# An antibody Fv against a RelE/ParE family toxin

The binder covers a mostly helical surface, bordered by a strand, on a type II toxin-antitoxin RelE/ParE family toxin from the Rhizobium/Agrobacterium group. Hydrophobic side chains lie there beside arginines, glutamines and a glutamate.

Target sequence: MKLRISPAAAAYIRAERAYLARLDKRAAASMIQQMRRTMEMLLQFPDAGKALEMPAGARRFSTAPYVLDYDVTDGILEILIIRHARQLDPNMVCDVEDSFEDD

Starting Fv: VH: EVQLVESGGGLVQPGGSLRLSCAASGFTFDDYSMNWVRQAPGKGLEWVSYISPFGGIIYYADSVKGRFTISRDNAKNSLYLQMNSLRAEDTAVYYCARGRDTDDVYSTFVSGAYWGQGTLVTVSS VL: DIVMTQSPLSLPVTPGEPASISCRSSQSLVDSDGGNALDWYLQKPGQSPQLLIYLASNRASGVPDRFSGSGSGTDFTLKISRVEAEDVGVYYCMQGLTGGTFGQGTRLEIK

Structure prediction before any mutation:
């Protein structure tokens, strides 16, 4: 099975690494290892994530504080999008209660 | 300093087995992909196998598929090659090679930025 | 399977002169990010291989600036602007896109 990382997911990780490195270089390195470990685990266990209805065939795996959406098609596991898990739904939810996407 | 030291080579009969080891030091082992590359006496280089930092991605050359198994133990900073059903054409010096640093989050490119001294495997009746 | 073809296989060079080695792949080595998965290695007599160039054009750490790589897709070139006696050895290209494949090697010698 081959791994592919979408441009959006790659850009997210680069931005998060840069952000964390300004605060603590060890935190940036730890996040990179966390992402690599998670992607390699998903390649071994592609059904580990929870199946999503939209888009069809996509799955979601959480590795705090991050959430990864991916799919597996024709022997390719593609990381579609990565985001930070939300912390305060009521404070943010006034406008996001209707299932807004954080892309 | 980056060091890679291969061991476990030797003389073995056709159909036999050997296990090669590569001890790594001077870097964070689980940040890097690892490779085995071999060179038959007087011949060119032949890539044998690749393993990603956490073992989720493994590649083999067609000439060794089904006979060789790459593995790593990140707690011991060690890379292994289990070689079964050995043939005369497997006679070579076997190098352990560390992948290069990447600027991107994750790369599956096979690359050999640092190499060990090699260990000789001779398969002969 | 990706086939890697080097030329020439033997390259006698006068010291101080330039040298050029060609490598051709049977398939494009460009990945989805636009990177070329092509490395160049030197194996000096009696030594382990060493990385010279990665991603077609980037010099590895400690490699002199007289070494340069170029090309994209299927056609790649290693150039040495002025060959020195210490450059003697066998040069290999390798594709790293899916698994690895070395070219046959180019033996560079001082004539």
């Amino acid at each position: 099975m081959k791994l592919r990382i979408s441009p959006a997911a790659a850009a997210y990780i680069r931005a998060e690494r840069a952000y964390l490195a300004r605060l603590d270089k060890r935190a940036a390195a730890s996040m990179i290892q966390q992402m690599r470990r998670t992607m390699e685990m998903l390649l071994q266990f592609p059904d580990a994530g929870k199946a999503l209805e939209m888009p069809a065939g996509a799955r979601r795996f959480s590795t705090a504080p991050y959430v990864l959406d991916y799919d597996v098609t024709d022997g390719i596991l593609e990381i579609l999008i990565i985001r930070h898990a939300r912390q305060l739904d009521p404070n943010m939810v006034c406008d996001v209660e209707d299932s807004f996407e954080d892309d | 300093e980056v060091q890679l030291v291969e061991s476990g080579g030797g003389l073995v009969q056709p159909g036999g087995s050997l296990r090669l080891s590569c001890a790594a030091s001077g870097f964070t082992f689980d940040d890097y992909s690892m490779n085995w590359v071999r060179q038959a006496p007087g011949k060119g280089l032949e890539w044998v196998s690749y393993i990603s930092p956490f073992g989720g991605i493994i590649y083999y050359a067609d000439s060794v598929k089904g006979r060789f198994t790459i593995s790593r133990d990140n707690a011991k900073n060690s890379l292994y090659l289990q070689m079964n059903s050995l043939r005369a054409e497997d006679t070579a010096v076997y190098y352990c090679a560390r992948g290069r640093d990447t600027d991107d989050v994750y790369s599956t490119f096979v690359s050999g930025a640092y190499w060990g001294q090699g260990t000789l495997v001779t398969v002969s009746s | 399977d990706i086939v890697m073809t080097q030329s020439p296989l033997s390259l006698p060079v006068t010291p101080g002169e330039p040298a050029s080695i060609s490598c051709r792949s049977s398939q494009s080595l460009v990945d989805s990010d636009g990177g070329n998965a092509l490395d160049w290695y030197l194996q000096k007599p009696g030594q382990s291989p060493q990385l010279l160039i990665y991603l077609a054009s980037n010099r590895a750490s400690g490699v002199p600036d007289r070494f340069s790589g170029s090309g994209s897709g299927t056609d790649f070139t290693l150039k040495i602007s002025r060959v020195e006696a210490e450059d003697v050895g066998v040069y290999y290209c390798m594709q790293g896109l899916t698994g690895g494949t070395f070219g046959q090697g180019t033996r560079l010698e001082i004539k």

Binder residues carry H: (heavy chain) or L: (light chain), and target residues have no prefix. Numbering is sequential along each chain. All structures and outcomes here are computed rather than measured.

## CDR-H1 and the target helix

Is H:D31R predicted to be affinity-enhancing, affinity-reducing or neutral relative to the starting design?

Result: Strongly enhancing in the prediction, and this mutant becomes the running best. H:Asp31 hydrogen-bonds to Gln33 and makes a backbone hydrogen bond with Arg36, whereas H:Arg31 simply rests against Gln33. These contacts do not explain so large a gain.

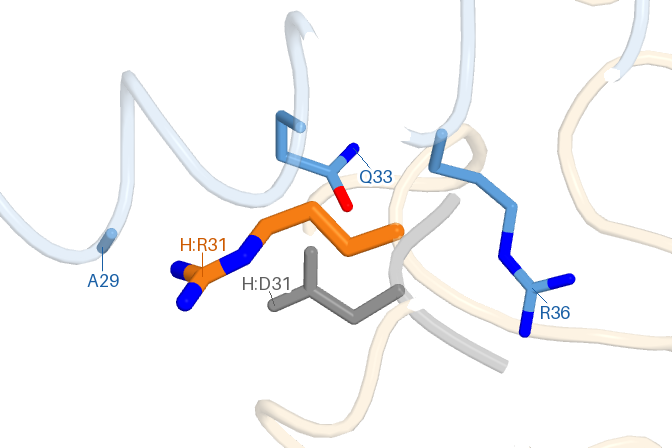
H:D31R near Ala29, Gln33 and Arg36, with the old side chain gray, the new one orange and target residues blue. These views use one predicted model apiece and draw its polar contacts as dashes; the description keeps to bonds found in a majority of the models.

## CDR-H3 between strand and helix

How is H:T102L+Y106L expected to fare against the running best?

Result: It fares worse and is dropped. H:Thr102 has no steady contact in the running best, and H:Leu102 only grazes Ile32. H:Leu106 lies against Ile5 as the tyrosine does, while H:Arg31 loses its packing on Gln33. That loss may matter, but neither mutation can be blamed alone.

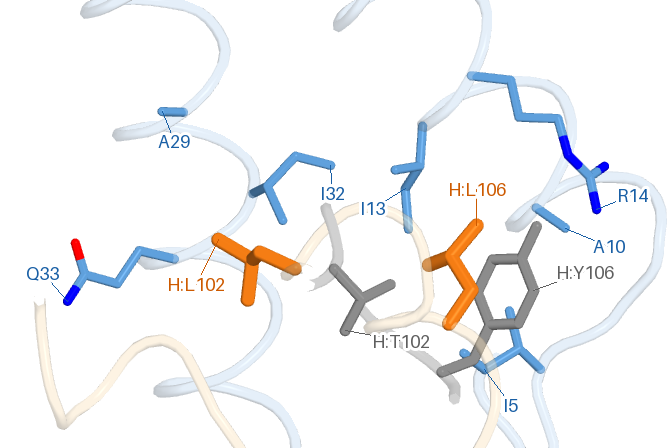
H:T102L+Y106L with Ile5, Ile13, Ile32 and Gln33.

Is H:Y106L+F109P a stronger predicted binder than the running best?

Result: Yes, modelled as stronger, and both mutations are kept. H:Leu106 reaches Leu3 as well as Ile5, the tyrosine's partner. Neither phenylalanine nor proline at H:109 holds a target contact. Leucine may suit the aliphatic strand residues and proline may restrain the loop, but their contributions are not separated.

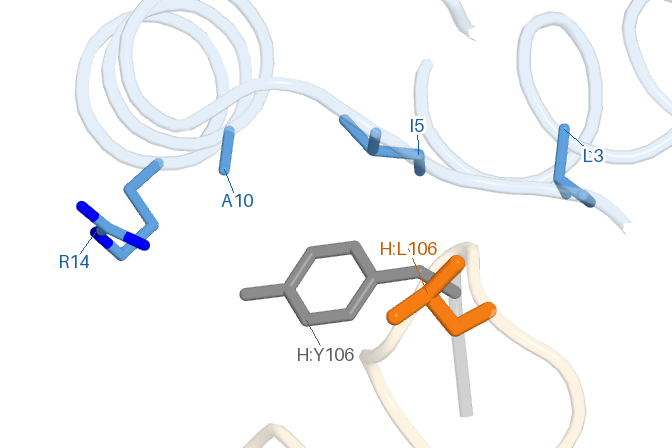
H:Y106L beside Leu3, Ile5, Ala10 and Arg14.

Classify H:T102L+S107V+T108L: does it enhance, reduce or preserve predicted affinity?

Result: It enhances predicted affinity, and all three mutations carry forward. H:102 goes from brushing Arg36 to forming a backbone hydrogen bond with it. Two previously unengaged positions join in: H:Val107 lightly touches Leu3, and H:Leu108 packs against Arg36, whose long side chain offers nonpolar surface.

Their neighbours shift too. H:Asp103 trades its salt bridge and packing with Arg17 for contact with Ala29. H:Asp104 gives up a backbone hydrogen bond with Arg36 and settles against Arg17, and H:Leu106 gains Met35. The benefit may come from reseating the whole loop.

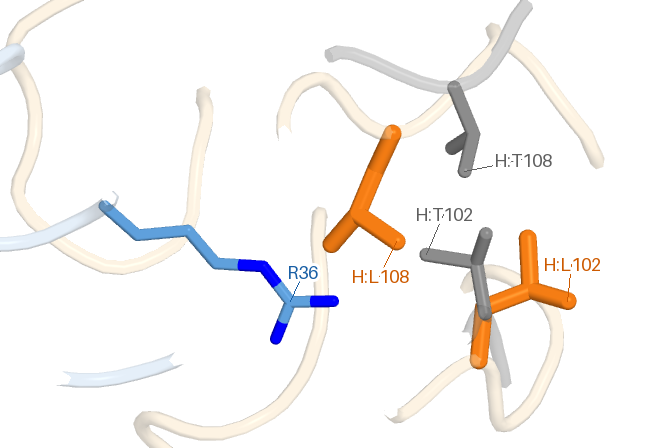
H:T102L+T108L around Arg36.

## The edges of the interface

How does H:I57V+D103K compare with the running best in the prediction?

Result: It fares far worse and is discarded. In the running best, H:Ile57 meets Leu43 and H:Asp103 meets Ala29. The mutant cannot be placed reliably, so its contacts are unknown. Valine shortens a hydrophobic side chain and lysine brings positive charge toward an arginine-rich surface, and either could hurt.

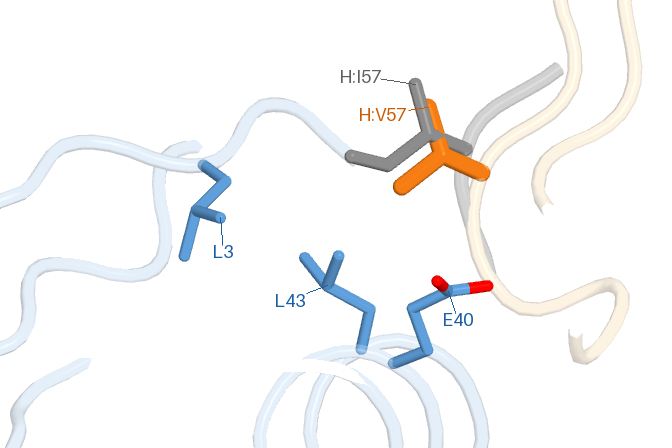
H:I57V laid onto the earlier design's pose, with Leu3, Glu40 and Leu43.

Is L:S32R expected to bind more strongly than the running best?

Result: No, it is predicted to be much weaker, so serine stays. L:Ser32 has no stable contact, and L:Arg32 just reaches Ile5. A bulky charge may be unwelcome beside this hydrophobic residue, though so faint a contact explains little.

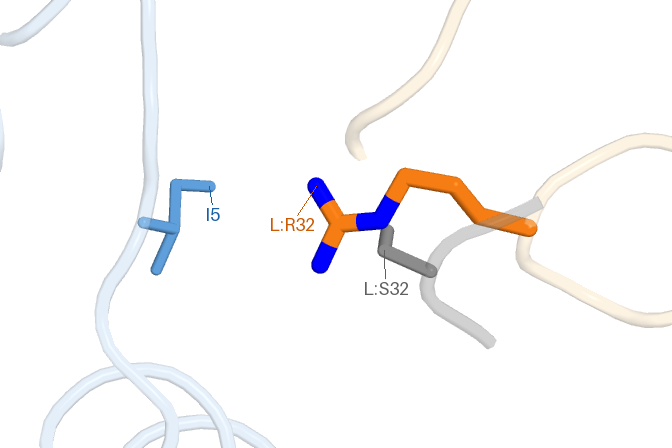
L:S32R next to Ile5.

## The heavy-chain loops along the helix

Is the reversion H:R31D computed to be affinity-enhancing, affinity-reducing or neutral?

Result: Sharply reducing in the model, and arginine is retained. H:Arg31 only skims Ala29, Gln33 and Arg36, yet with aspartate the binding pose becomes uncertain. This agrees with the first mutant: the position matters more than its contacts suggest.

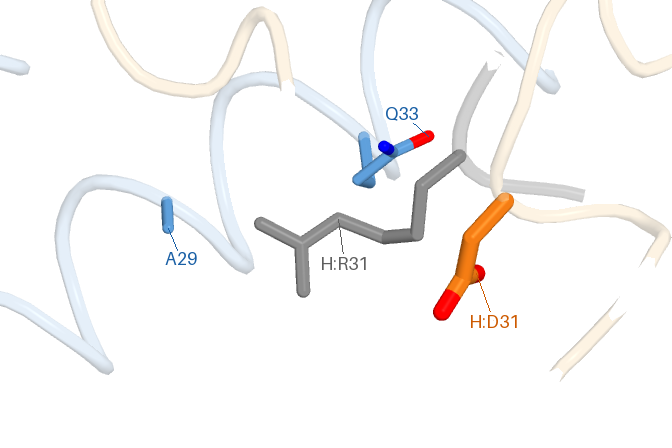
H:R31D with Ala29 and Gln33.

How is H:R31D+G56A+L106Y predicted to fare?

Result: Far worse than the running best, and nothing is kept. No dependable pose emerges. Besides the light contacts of H:Arg31, the mutations put at risk the backbone hydrogen bond from H:Gly56 to Glu40 and the fit of H:Leu106 among Ile5, Met35, Arg36 and Met39. H:R31D is very damaging alone, so the other two cannot be judged.

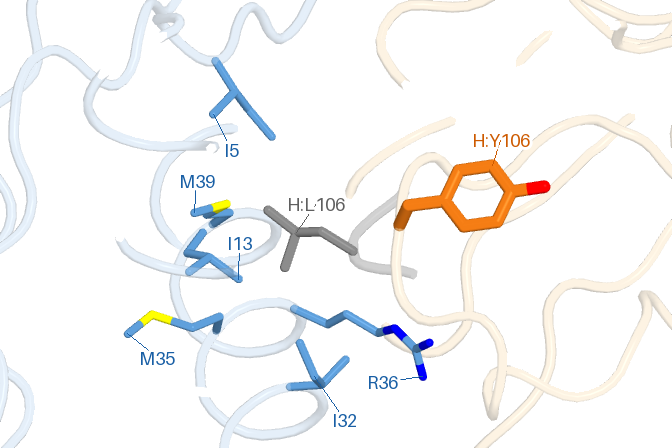
H:L106Y superimposed on the earlier pose, among Ile5, Met35, Arg36 and Met39.

Does the model make H:G56F+L102W+L108W a stronger binder than the running best?

Result: No, far weaker by prediction, and it is set aside. H:Gly56 and H:Leu102 make backbone hydrogen bonds with Glu40 and Arg36, respectively, and H:Leu108 leans on Arg36. The mutant has no trustworthy placement. Three large aromatics may crowd these close approaches, but no single culprit is identified.

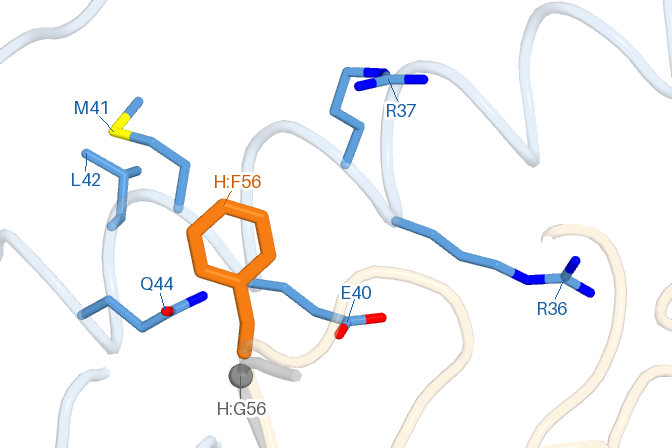
H:G56F laid onto the earlier pose, near Arg37, Glu40, Met41 and Gln44.

Does H:R31Q raise, lower or preserve predicted affinity?

Result: It greatly lowers predicted affinity and is not adopted. H:Gln31 packs against Gln33, replacing the arginine's glancing contacts. In CDR-H3, H:Asp103 gains a backbone hydrogen bond with Arg17, while H:Asp104 loses Arg17 and H:Leu106 loses Met35. Since neutral glutamine also does poorly, the advantage seems to lie in arginine's own charge or reach, beyond merely removing an acid.

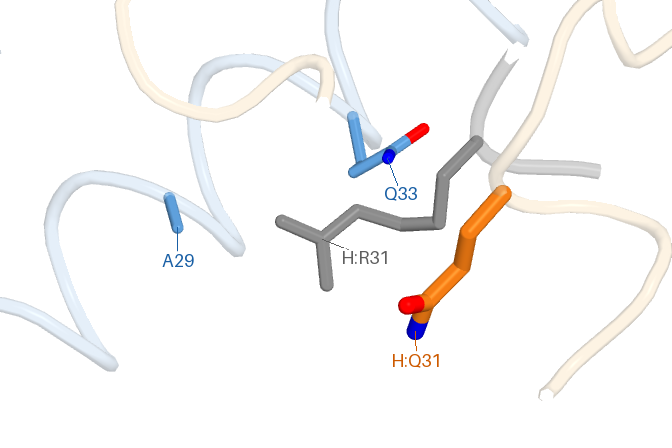
H:R31Q beside Ala29 and Gln33.

## Around Arg36 and the hydrophobic patch

How does H:L108D fare in the model?

Result: Far worse than the running best, so leucine remains. H:Leu108 lies along Arg36, but H:Asp108 makes no lasting contact despite its complementary charge. H:Asp30 loses its backbone hydrogen bond with Gln33, and H:Asp104 switches from packing to a salt bridge with Arg17. From this position, nonpolar contact appears to suit Arg36 better than an acid does.

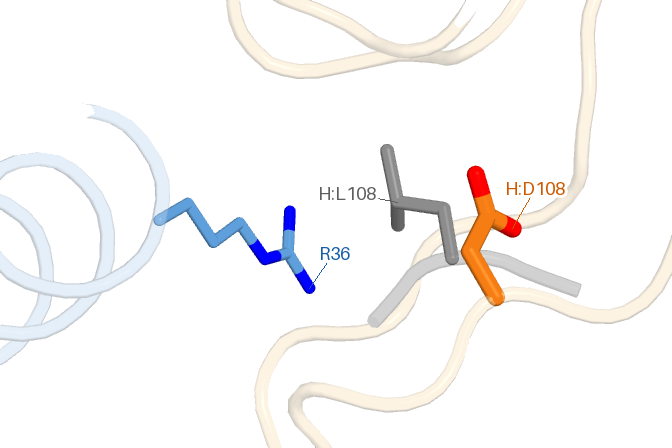
H:L108D next to Arg36.

Is H:L106I a stronger predicted binder than the running best?

Result: Yes, it is computed to be stronger and becomes the running best. Isoleucine keeps Ile5, Met35 and the backbone hydrogen bond with Arg36, while exchanging packing on Arg36 and Met39 for Ile13 and Ile32. The two side chains are the same size, so branching nearer the backbone probably fits this hydrophobic patch better.

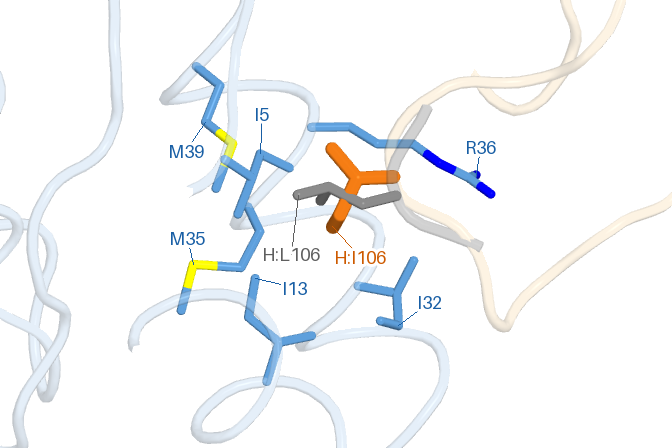
H:L106I among Ile5, Ile13, Ile32, Met35, Arg36 and Met39.

Would you class H:F54Y+I106L+L108D as enhancing, reducing or neutral for predicted affinity?

Result: Heavily reducing, and the running best stands. H:Phe54 normally spans Gln33, Arg36, Arg37 and Glu40, H:Ile106 occupies the hydrophobic patch, and H:Leu108 covers Arg36. The mutant's pose is unresolved. Both CDR-H3 replacements are already disfavored individually, so the effect of tyrosine remains unknown.

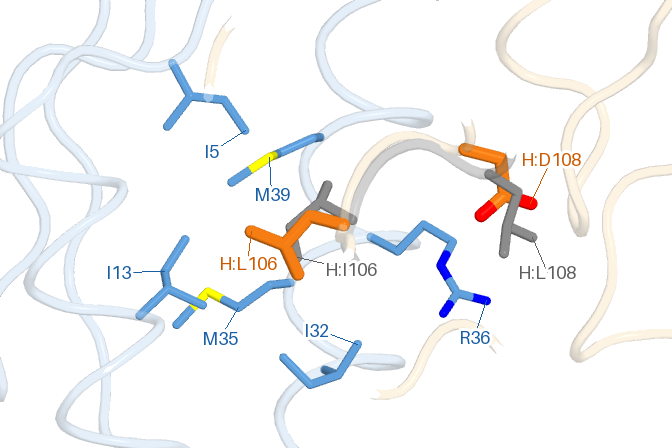
H:I106L+L108D with Ile5, Ile13, Ile32, Met35 and Arg36.

## The tips of CDR-H2 and CDR-H3

How is H:F54N expected to fare against the running best?

Result: It fares far worse, and phenylalanine is kept. H:Phe54 lies across the helix from Gln33 to Glu40, with backbone hydrogen bonds to Glu40 and Gln44. With asparagine, no convincing pose is found. The small polar side chain probably cannot replace the ring's broad packing, which may also position the loop for those bonds.

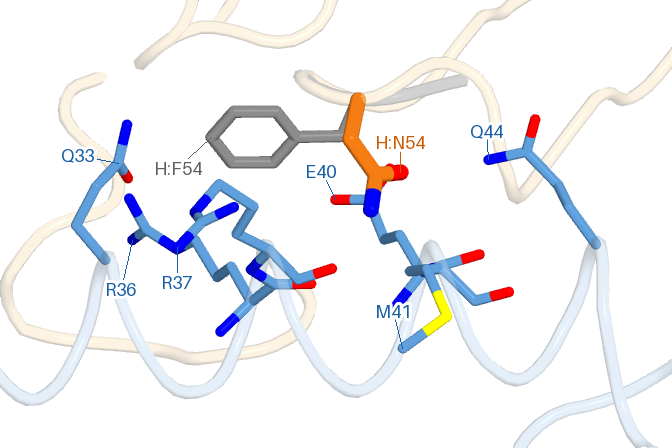
H:F54N overlaid on the earlier pose, with Gln33, Arg36, Arg37 and Glu40.

Is H:I106V modelled as a stronger binder than the running best?

Result: No, about equivalent, so isoleucine stays. Valine retains Ile13, Ile32, Met35 and the backbone hydrogen bond with Arg36. It loses Ile5 but adds packing against Arg36 and Met39. Both residues branch at the beta carbon, which supports the idea that shape matters here more than length.

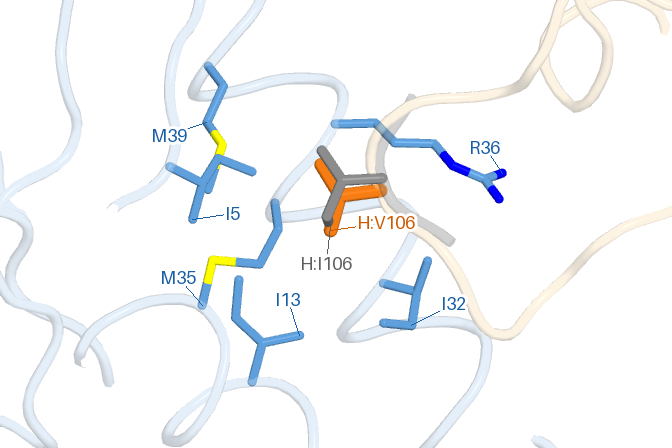
H:I106V among Ile5, Ile13, Ile32, Met35, Arg36 and Met39.

Is H:D104I predicted to be affinity-enhancing, affinity-reducing or neutral?

Result: Reducing in the prediction, and it is not carried forward. Both side chains rest against Arg17, but in the mutant H:Asp103 loses Ala29. An acid may complement Arg17 better than a hydrocarbon does, even without a steady salt bridge.

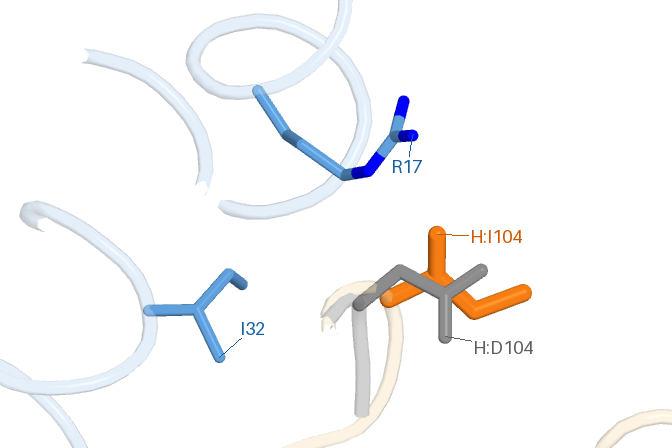
H:D104I with Arg17 and Ile32.

## What this surface wants

The best design overall is H:D31R+T102L+Y106I+S107V+T108L+F109P, with the light chain unchanged. It is predicted to bind far better than the start, and its interface is modelled with confidence.

Final Fv: VH: EVQLVESGGGLVQPGGSLRLSCAASGFTFDRYSMNWVRQAPGKGLEWVSYISPFGGIIYYADSVKGRFTISRDNAKNSLYLQMNSLRAEDTAVYYCARGRDLDDVIVLPVSGAYWGQGTLVTVSS VL: DIVMTQSPLSLPVTPGEPASISCRSSQSLVDSDGGNALDWYLQKPGQSPQLLIYLASNRASGVPDRFSGSGSGTDFTLKISRVEAEDVGVYYCMQGLTGGTFGQGTRLEIK

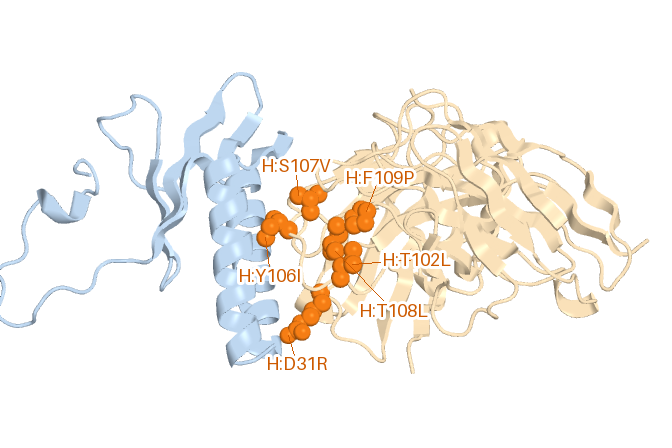
The final complex, with the target pale blue, the binder pale orange and side chains that differ from the start as orange spheres.

The predictions favor an interface carried by the heavy chain. In CDR-H2, aromatic H:Phe54 covers the helix, H:Ser52, H:Gly55 and H:Gly56 hydrogen-bond to Glu40, and H:Ile57 meets Leu43. In CDR-H3, they favor isoleucine or valine at H:106 for the patch around Ile13, Ile32 and Met35, leucine at H:108 against Arg36, and aspartate at H:104 beside Arg17. Backbone hydrogen bonds from H:Leu102, H:Val105 and H:Ile106 also hold Arg36. Arginine is strongly preferred at H:31, although its contacts do not show why.

The predictions disfavor aspartate or glutamine at H:31, asparagine at H:54, isoleucine at H:104, aspartate at H:108 and arginine at L:32. Large aromatics at H:56, H:102 and H:108, valine at H:57 and lysine at H:103 also call for caution, though they appear only in combinations.